# Designing a minibinder for the tRNA G26 N,N-dimethylase Trm1 from Longimicrobium

Target sequence: MSDLIRQRRANRSRFLEMLYRCSEEQATEYVDGYEIADELAIERVDAERIVRYLEDHGFAAKTGRTGMVVRITAAGIDEVERRLAPEDDE

Starting binder: SEEIKRKVREAFLYFRDNMDRLEKELDRAIAADDEKAVAAFLESVFDNSELLLESPNPAEEYKEMRRRVVALMGKALEFLERKAQ

Co-folded model of the target and the binder:
């Protein structure tokens, strides 16, 4: 039980960080979420759950139309940078 | 599944044969500040790419095409988002 929860949390974090890196490195912030899943070796069904979770928390936005075309939000950027900041207060 | 594979191939061929034209069409619509043209363009791309994105073929040429299609969508979406502000 706890190992599954830790795995889910880790995969959410890895996915969000990947969205962040794409937004820093590409001309557009929109990416194929299935491509991210493949890169991270996350099953596609799990990636769909992750994106739903990130949307529910305001960290990502999906187009709502086709596939898993998704971008990081300003709140998602802030959250990644909070986690990575050297002066993070704990 | 055979019908889905055939439609995915047809979508791939559509973008392969038309991607350069589509990129130029979008660039012209954005340069003209034509919100309605960009919105119509985006709807067409969504419609034509549905199966390509939802039933992804693992071959490298399909992966590259999906990246280009998503980049095309992203450029259109970001323009429309700027206009909505």
């Amino acid at each position: 039980m706890s190992d599954l929860i830790r795995q889910r949390r880790a995969n959410r974090s890895r996915f969000l960080e990947m969205l962040y890196r794409c937004s820093e490195e590409q001309a557009t912030e929109y990416v194929d979420g299935y491509e991210i899943a493949d890169e991270l070796a996350i099953e596609r069904v799990d990636a769909e759950r992750i994106v739903r979770y990130l949307e529910d928390h305001g960290f990502a936005a999906k187009t709502g139309r086709t596939g898993m075309v998704v971008r990081i939000t300003a709140a998602g950027i802030d959250e990644v940078e909070r986690r990575l900041a050297p002066e993070d207060d704990e | 599944s055979e019908e889905i594979k055939r439609k995915v191939r047809e979508a791939f061929l559509y973008f392969r044969d038309n991607m350069d034209r589509l990129e130029k069409e979008l660039d012209r619509a954005i340069a003209a500040d034509d919100e309605k043209a960009v919105a119509a363009f985006l709807e067409s791309v969504f419609d034509n790419s549905e199966l390509l994105l939802e039933s992804p073929n693992p071959a490298e040429e399909y992966k590259e095409m999906r990246r280009r299609v998503v980049a095309l969508m992203g450029k259109a979406l970001e323009f429309l988002e700027r206009k909505a502000q």

The structures and binding outcomes here all come from prediction, not from measurement.

## The binder's loop and interface helices

What does P56K do in the loop after the binder's helix 2? It is predicted to leave binding about the same, so the starting design remains the current lead. Lysine rests against the target's Arg44, as proline did. Binder Glu54 loses its hydrogen bond to the backbone of target Gly67, while binder Ser55 gains a backbone hydrogen bond to Arg44, perhaps an even trade.

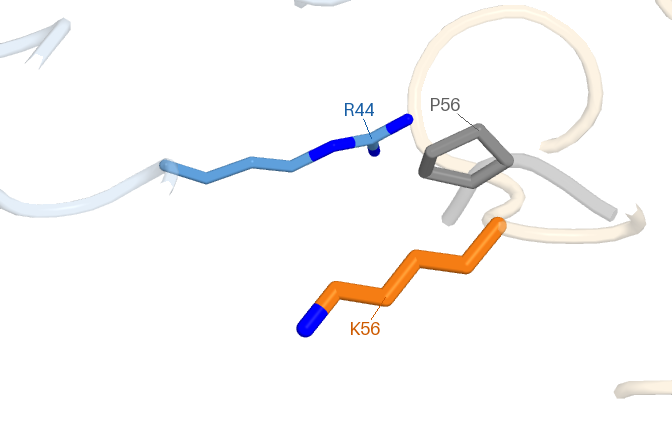
P56K beside target Arg44, with the old side chain in gray, the new one in orange and target residues in blue. Here and below, any dashes link polar atoms that lie close in one sampled model; the text follows the consensus of the predictions, so the two can differ.

How do F46L and E54N in helix 2 fare with K75E in helix 3? The trio is predicted to weaken binding and is dropped. Leu46 still meets the target's Arg65, and position 75 only grazes target Thr28 either way. The shorter Asn54 keeps the hydrogen bond to target Gly67 but stops packing there, and binder Glu50 leaves target Thr66.

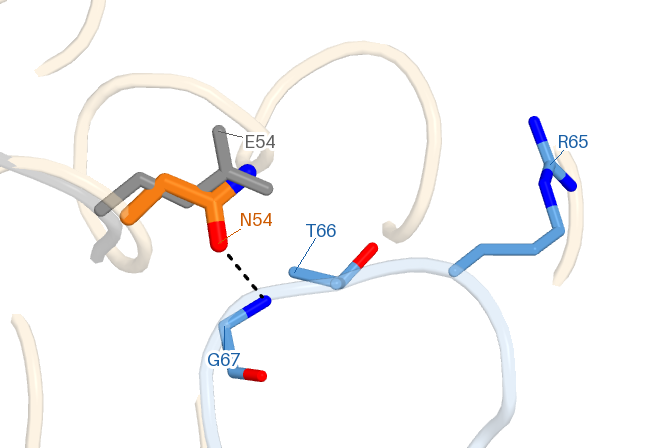
E54N with target Arg65, Thr66 and Gly67.

Can R66H be accommodated in helix 3? Predicted binding weakens, and arginine stays. It forms a salt bridge with the target's Asp32, which the shorter, mostly uncharged histidine hardly reaches. Binder Pro56 also loses its packing against target Arg44.

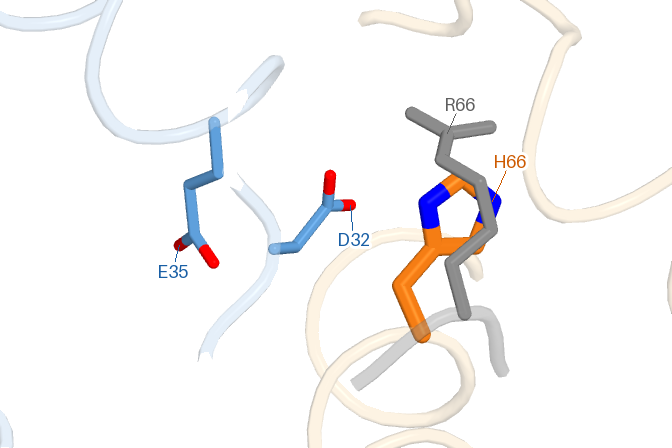
R66H with target Asp32 and Glu35.

What happens with E81A, near the end of helix 3? This substitution is predicted to weaken binding and is not kept. Glutamate both lies against the target's Tyr30 and hydrogen-bonds to it. Alanine has neither the reach nor the polar group, which probably explains the decline.

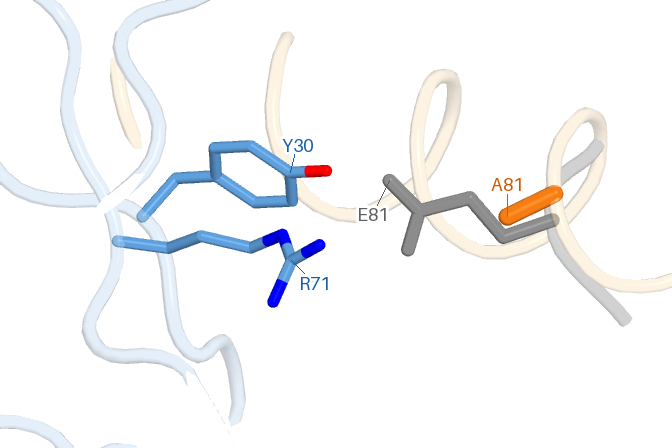
E81A with target Tyr30 and Arg71.

What about E50D in helix 2, with V70I and G74A in helix 3? The set is expected to weaken binding, so the lead stands. Asp50 still touches the target's Thr66, Ile70 adds Asp32 to valine's contacts with target Tyr30, Val31 and Val69, and Ala74 settles against target Thr28 and Tyr30. However, binder Glu54 loses its hydrogen bond to Gly67, and binder Glu81 stops packing against Tyr30. The added bulk may shift the helices.

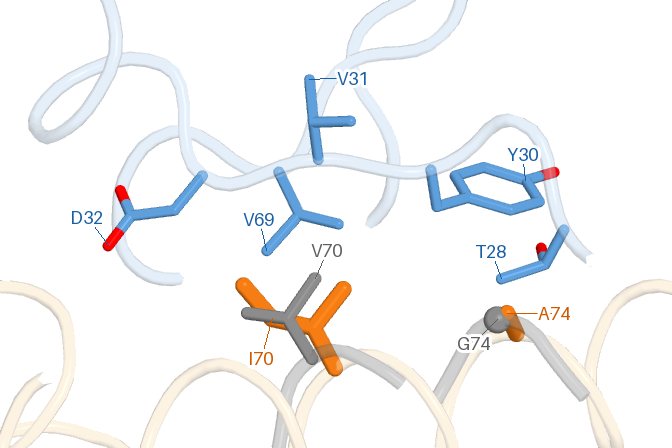
V70I and G74A with target Thr28, Tyr30, Val31, Asp32 and Val69.

Where do F46Y and S49T in helix 2, plus E78S in helix 3, take the design? They are predicted to weaken binding and are discarded. Tyr46 keeps contact with the target's Arg65, and Thr49 merely brushes target Thr66, as serine did. Ser78 gives up glutamate's packing against target Thr28 and Tyr30 and its hydrogen bond to the Glu29 backbone. That loss is a plausible cause, though this step cannot isolate it.

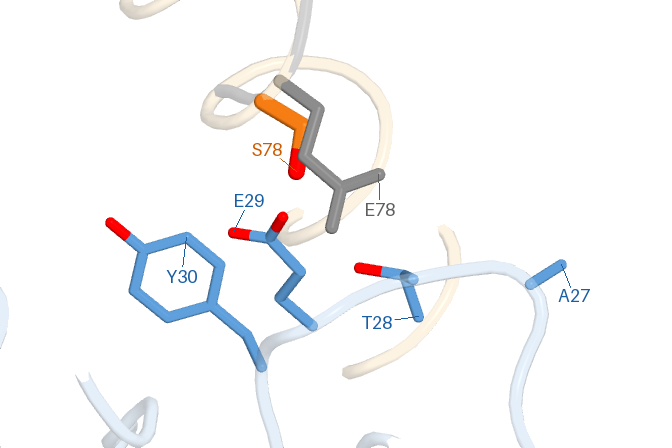
E78S with target Ala27, Thr28, Glu29 and Tyr30.

## Around the target's Arg65, Asp32 and Tyr30

Does E43D in helix 2 make a difference? Predicted binding is essentially unchanged, and glutamate stays for now. Either acid forms a salt bridge with the target's Arg65. Elsewhere, the bridge to target Glu35 passes from binder Arg67 to binder Arg66.

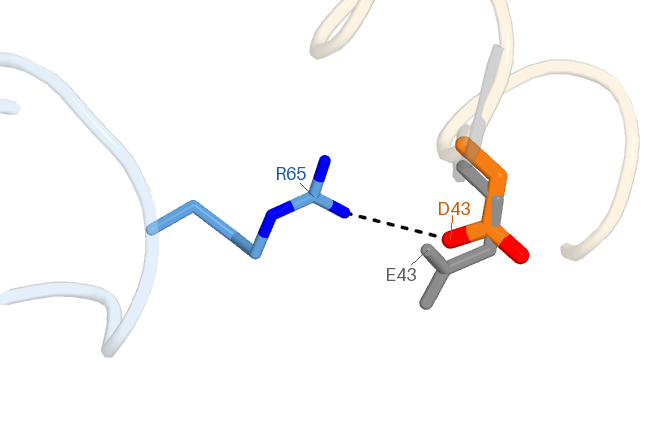
E43D with target Arg65.

What comes of A59G in the loop, with R66I and A71R in helix 3? Together they are predicted to strengthen binding, and all three enter the current lead. Ile66 packs against the target's Asp32 in place of arginine's salt bridge, so that charge pair appears dispensable. Position 59 has no lasting target contact and position 71 only skims target Thr28, before and after. At target Arg44, a backbone hydrogen bond from binder Ser55 replaces the packing of binder Pro56. No single substitution can be credited.

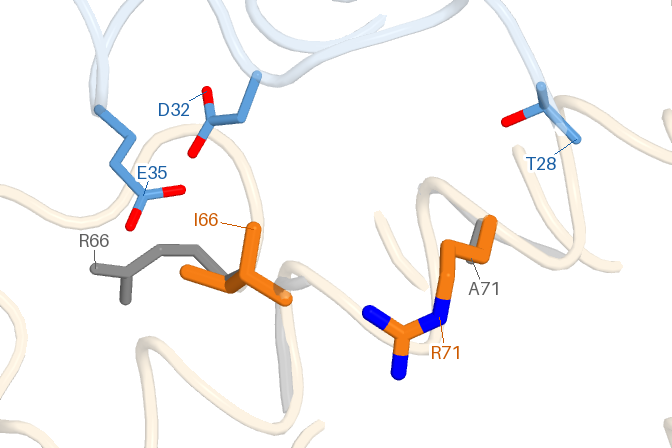
R66I and A71R with target Thr28, Asp32 and Glu35.

How does this lead respond to P56K in the loop, with K63Q and E81Y in helix 3? The combination is predicted to weaken binding sharply and is rejected. No reliable bound arrangement emerges, so the new contacts are unknown. In the lead, Pro56 and Lys63 make little or no target contact, whereas Glu81 holds the target's Tyr30. That makes E81Y a suspect, though an unproven one.

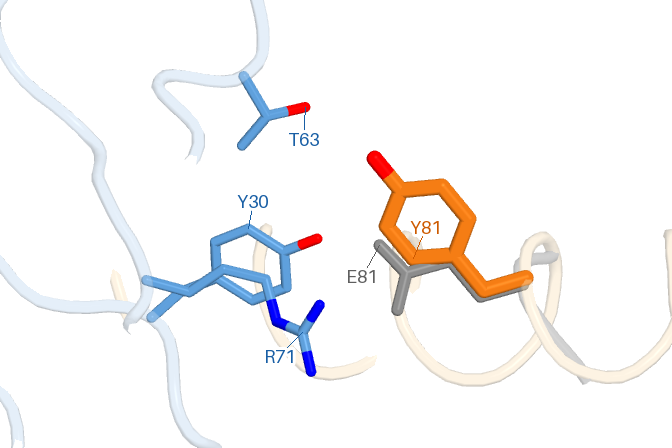
E81Y laid onto the earlier design's pose, with target Tyr30, Thr63 and Arg71.

What does E43D do in this background? Here it is predicted to strengthen binding, and it joins the current lead. Glu43 now scarcely touches the target's Arg65, and aspartate restores the salt bridge. The shorter acid may place its charge better in this pose, a reminder that a substitution's value depends on the rest of the design.

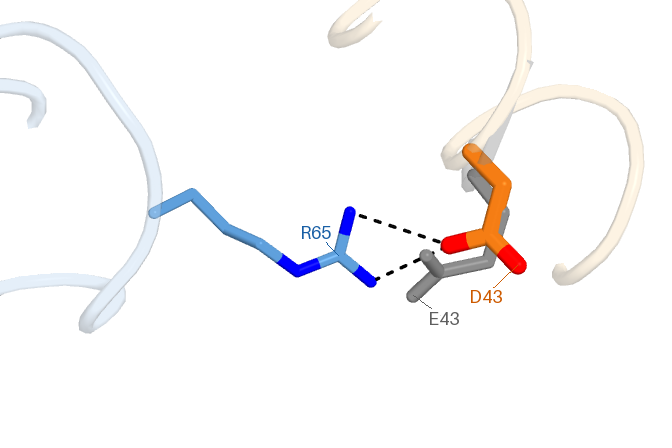
E43D with target Arg65.

## Helix 2 along the target's Thr63 to Val69

What is the effect of F46I? Predicted binding weakens greatly, so phenylalanine is retained. Its ring spans the target's Thr63, Arg65 and Val69, while isoleucine meets only Arg65 and Thr66. Binder Met73 picks up Val69, apparently without compensating. Both side chains are hydrophobic, which suggests that the ring's breadth and shape matter.

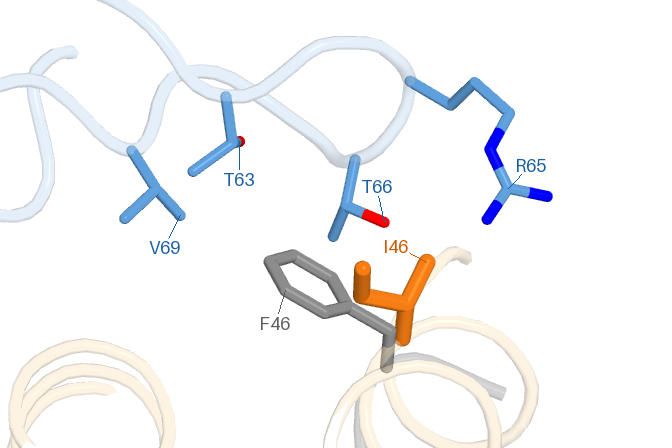
F46I with target Thr63, Arg65, Thr66 and Val69.

What follows from the charge reversal E50K? It is predicted to weaken binding and is set aside. Both residues lie against the target's Thr66, so the contacts do not explain the result. A positive charge may be unwelcome near target Arg65.

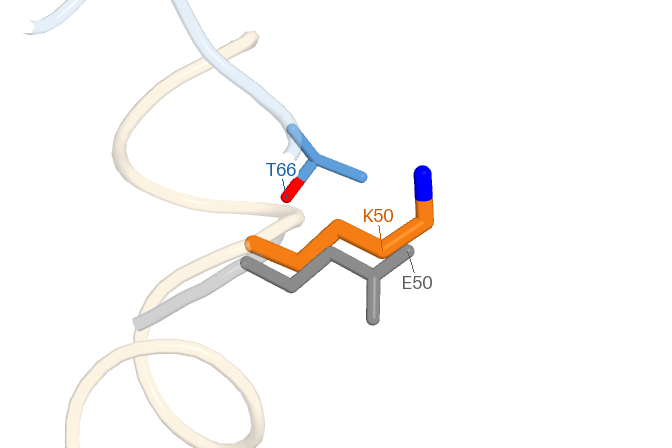
E50K with target Thr66.

## Helix 3 against the target's Tyr30

How does L77I compare with the lead? It is expected to weaken binding, and leucine stays. Isoleucine keeps contact with the target's Tyr30 and adds Thr63, but binder Glu81 no longer packs against Tyr30. Branching closer to the backbone may disturb the fit around that ring.

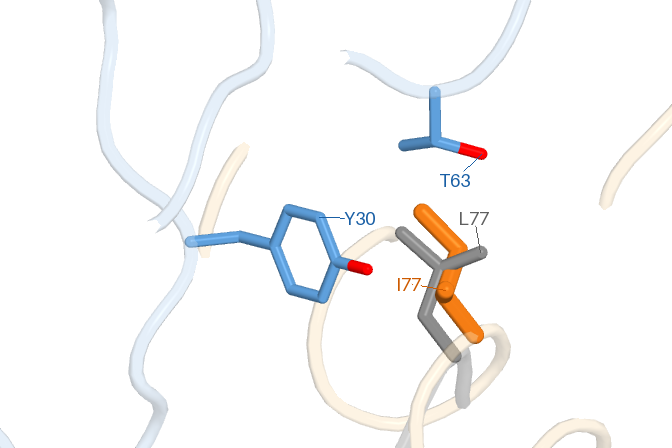
L77I with target Tyr30 and Thr63.

And L77F? This one is predicted to weaken binding substantially and is also dropped. Phe77 touches the target's Tyr30 and Thr63, and binder Glu81 again loses its packing. Binder Phe46 moves from Thr63 to target Thr66, while binder Glu54 gains hydrogen bonds to Thr66 and target Arg44. The larger ring seems to displace useful contacts, so the new ones are no guarantee of improvement.

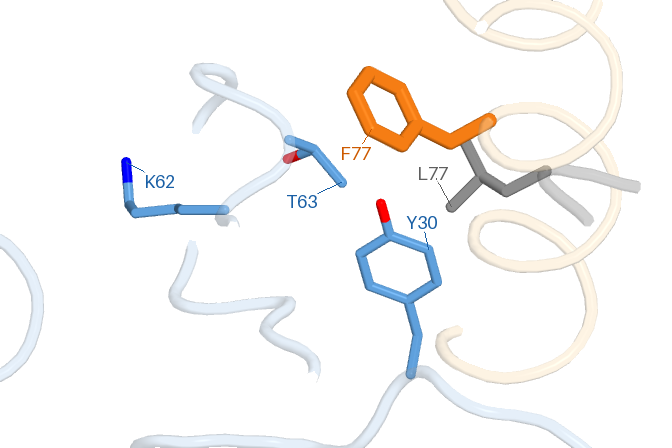
L77F with target Tyr30, Lys62 and Thr63.

## The end of helix 2 and the flanking helix faces

What results from E54Q in helix 2, with K75R and L77S in helix 3? They are predicted to weaken binding severely, and none is kept. Gln54 trades the hydrogen bond to target Gly67 for packing against target Tyr34 and a backbone hydrogen bond to target Arg44. Ser77 touches target Tyr30 and Thr63, while Arg75 has no stable contact. Binder Phe46 loses Thr63 and target Arg65, and binder Glu50 loses target Thr66, suggesting that helix 2 has slipped.

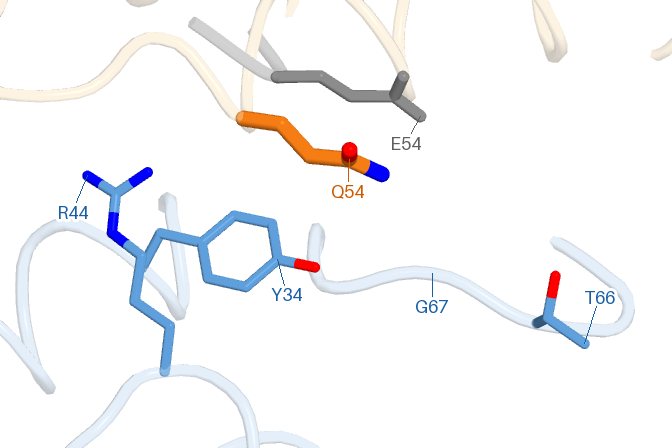
E54Q with target Tyr34, Arg44, Thr66 and Gly67.

What does E54R do on its own? It is predicted to weaken binding, leaving the lead as it is. The hydrogen bond to the target's Gly67 backbone gives way to a backbone hydrogen bond with target Arg44. Arginine's side chain cannot accept a hydrogen bond as glutamate's can, and its charge may sit poorly near Arg44.

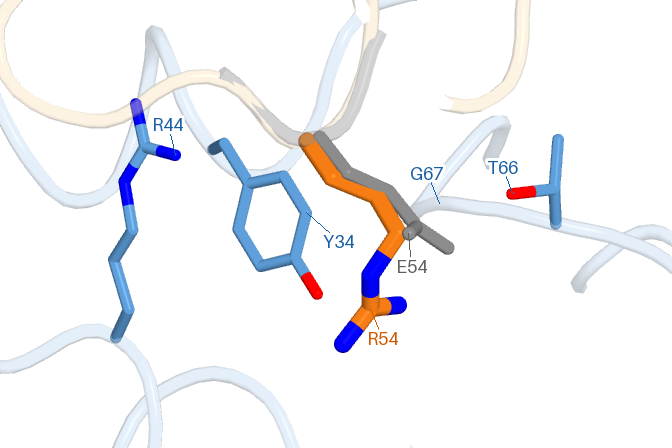
E54R with target Tyr34, Arg44, Thr66 and Gly67.

How do D43E and E54L in helix 2 combine with L77D in helix 3? Predicted binding weakens drastically, and the set is abandoned. The binder has no dependable placement on the target. Leucine lacks Glu54's polar group for bonding to target Gly67, and Asp77 brings a charge to a hydrophobic contact with target Tyr30. Either could contribute, as could undoing Asp43.

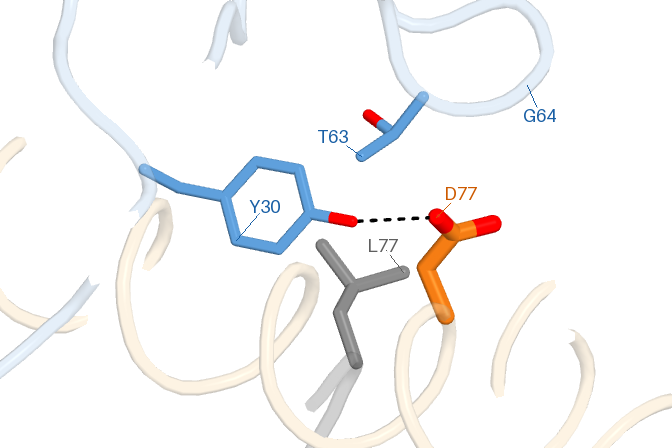
L77D with target Tyr30, Thr63 and Gly64.

What about D43E and F46M in helix 2, with I66R in helix 3? This group is predicted to weaken binding markedly and is not adopted. Glu43 loses the salt bridge to the target's Arg65, and the flexible Met46 only brushes Arg65 and Thr66. Arg66 regains its bridge to target Asp32 but sits near the like charge of target Arg44. The loosened hold around Arg65 is a likely contributor.

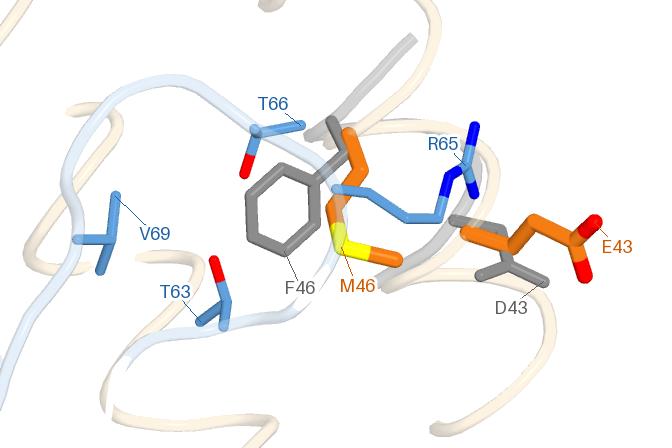
F46M and D43E with target Thr63, Arg65, Thr66 and Val69.

How does the lead take F46L in helix 2, P58K in the loop and I66Y in helix 3? They are predicted to weaken binding heavily and are left out. No trustworthy complex emerges to show why. Leucine removes the broad ring at position 46, and tyrosine adds bulk beside the target's Asp32. Pro58 hardly touches target Asp38 and Arg44, but may help shape the loop.

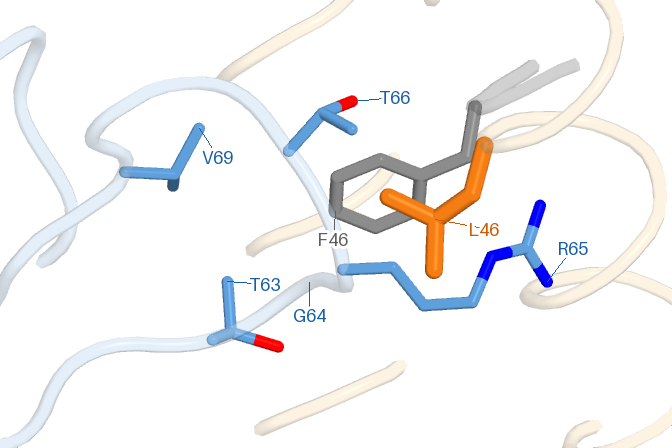
F46L with target Thr63, Gly64, Arg65, Thr66 and Val69.

## What the target wants from a binder

The best design carries E43D, A59G, R66I and A71R. It has a confidently modelled interface and is predicted to bind far more strongly than the starting design.

Final binder: SEEIKRKVREAFLYFRDNMDRLEKELDRAIAADDEKAVAAFLDSVFDNSELLLESPNPGEEYKEMIRRVVRLMGKALEFLERKAQ

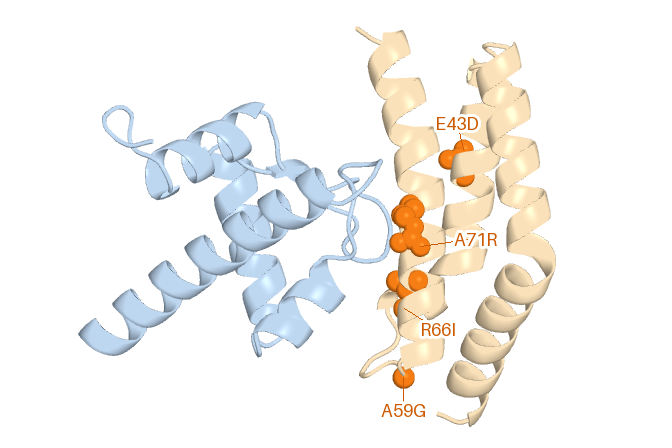
The final complex, with the target in pale blue, the binder in pale orange and side chains that differ from the start as orange spheres.

On the binder's helix 2, the predictions favor a short acid at 43 to pair with target Arg65, and phenylalanine at 46 to cover target Thr63, Arg65 and Val69. They favor glutamate at 50, against target Thr66, and at 54, bonding to the target's Gly67 backbone. Binder Leu53 also rests on Gly67, and binder Ser55 makes a backbone hydrogen bond to target Arg44.

Helix 3 centers on the target's Tyr30. The favored arrangement surrounds it with hydrophobic Val70 and Leu77 and the long, polar Glu78 and Glu81. Glu81 hydrogen-bonds to that tyrosine and forms a salt bridge with the target's Arg71. Binder Ile66 packs against target Asp32 and binder Arg67 pairs with target Glu35, although Ile66, like Gly59 and the binder's own Arg71, was never tested as a lone substitution.

The predictions argue against positive charges at binder positions 50 and 54, histidine at 66, and trimming Glu81 to alanine. They also discourage treating hydrophobic residues as interchangeable: isoleucine at 46 and isoleucine or phenylalanine at 77 all still touch the target, yet each is predicted to weaken binding.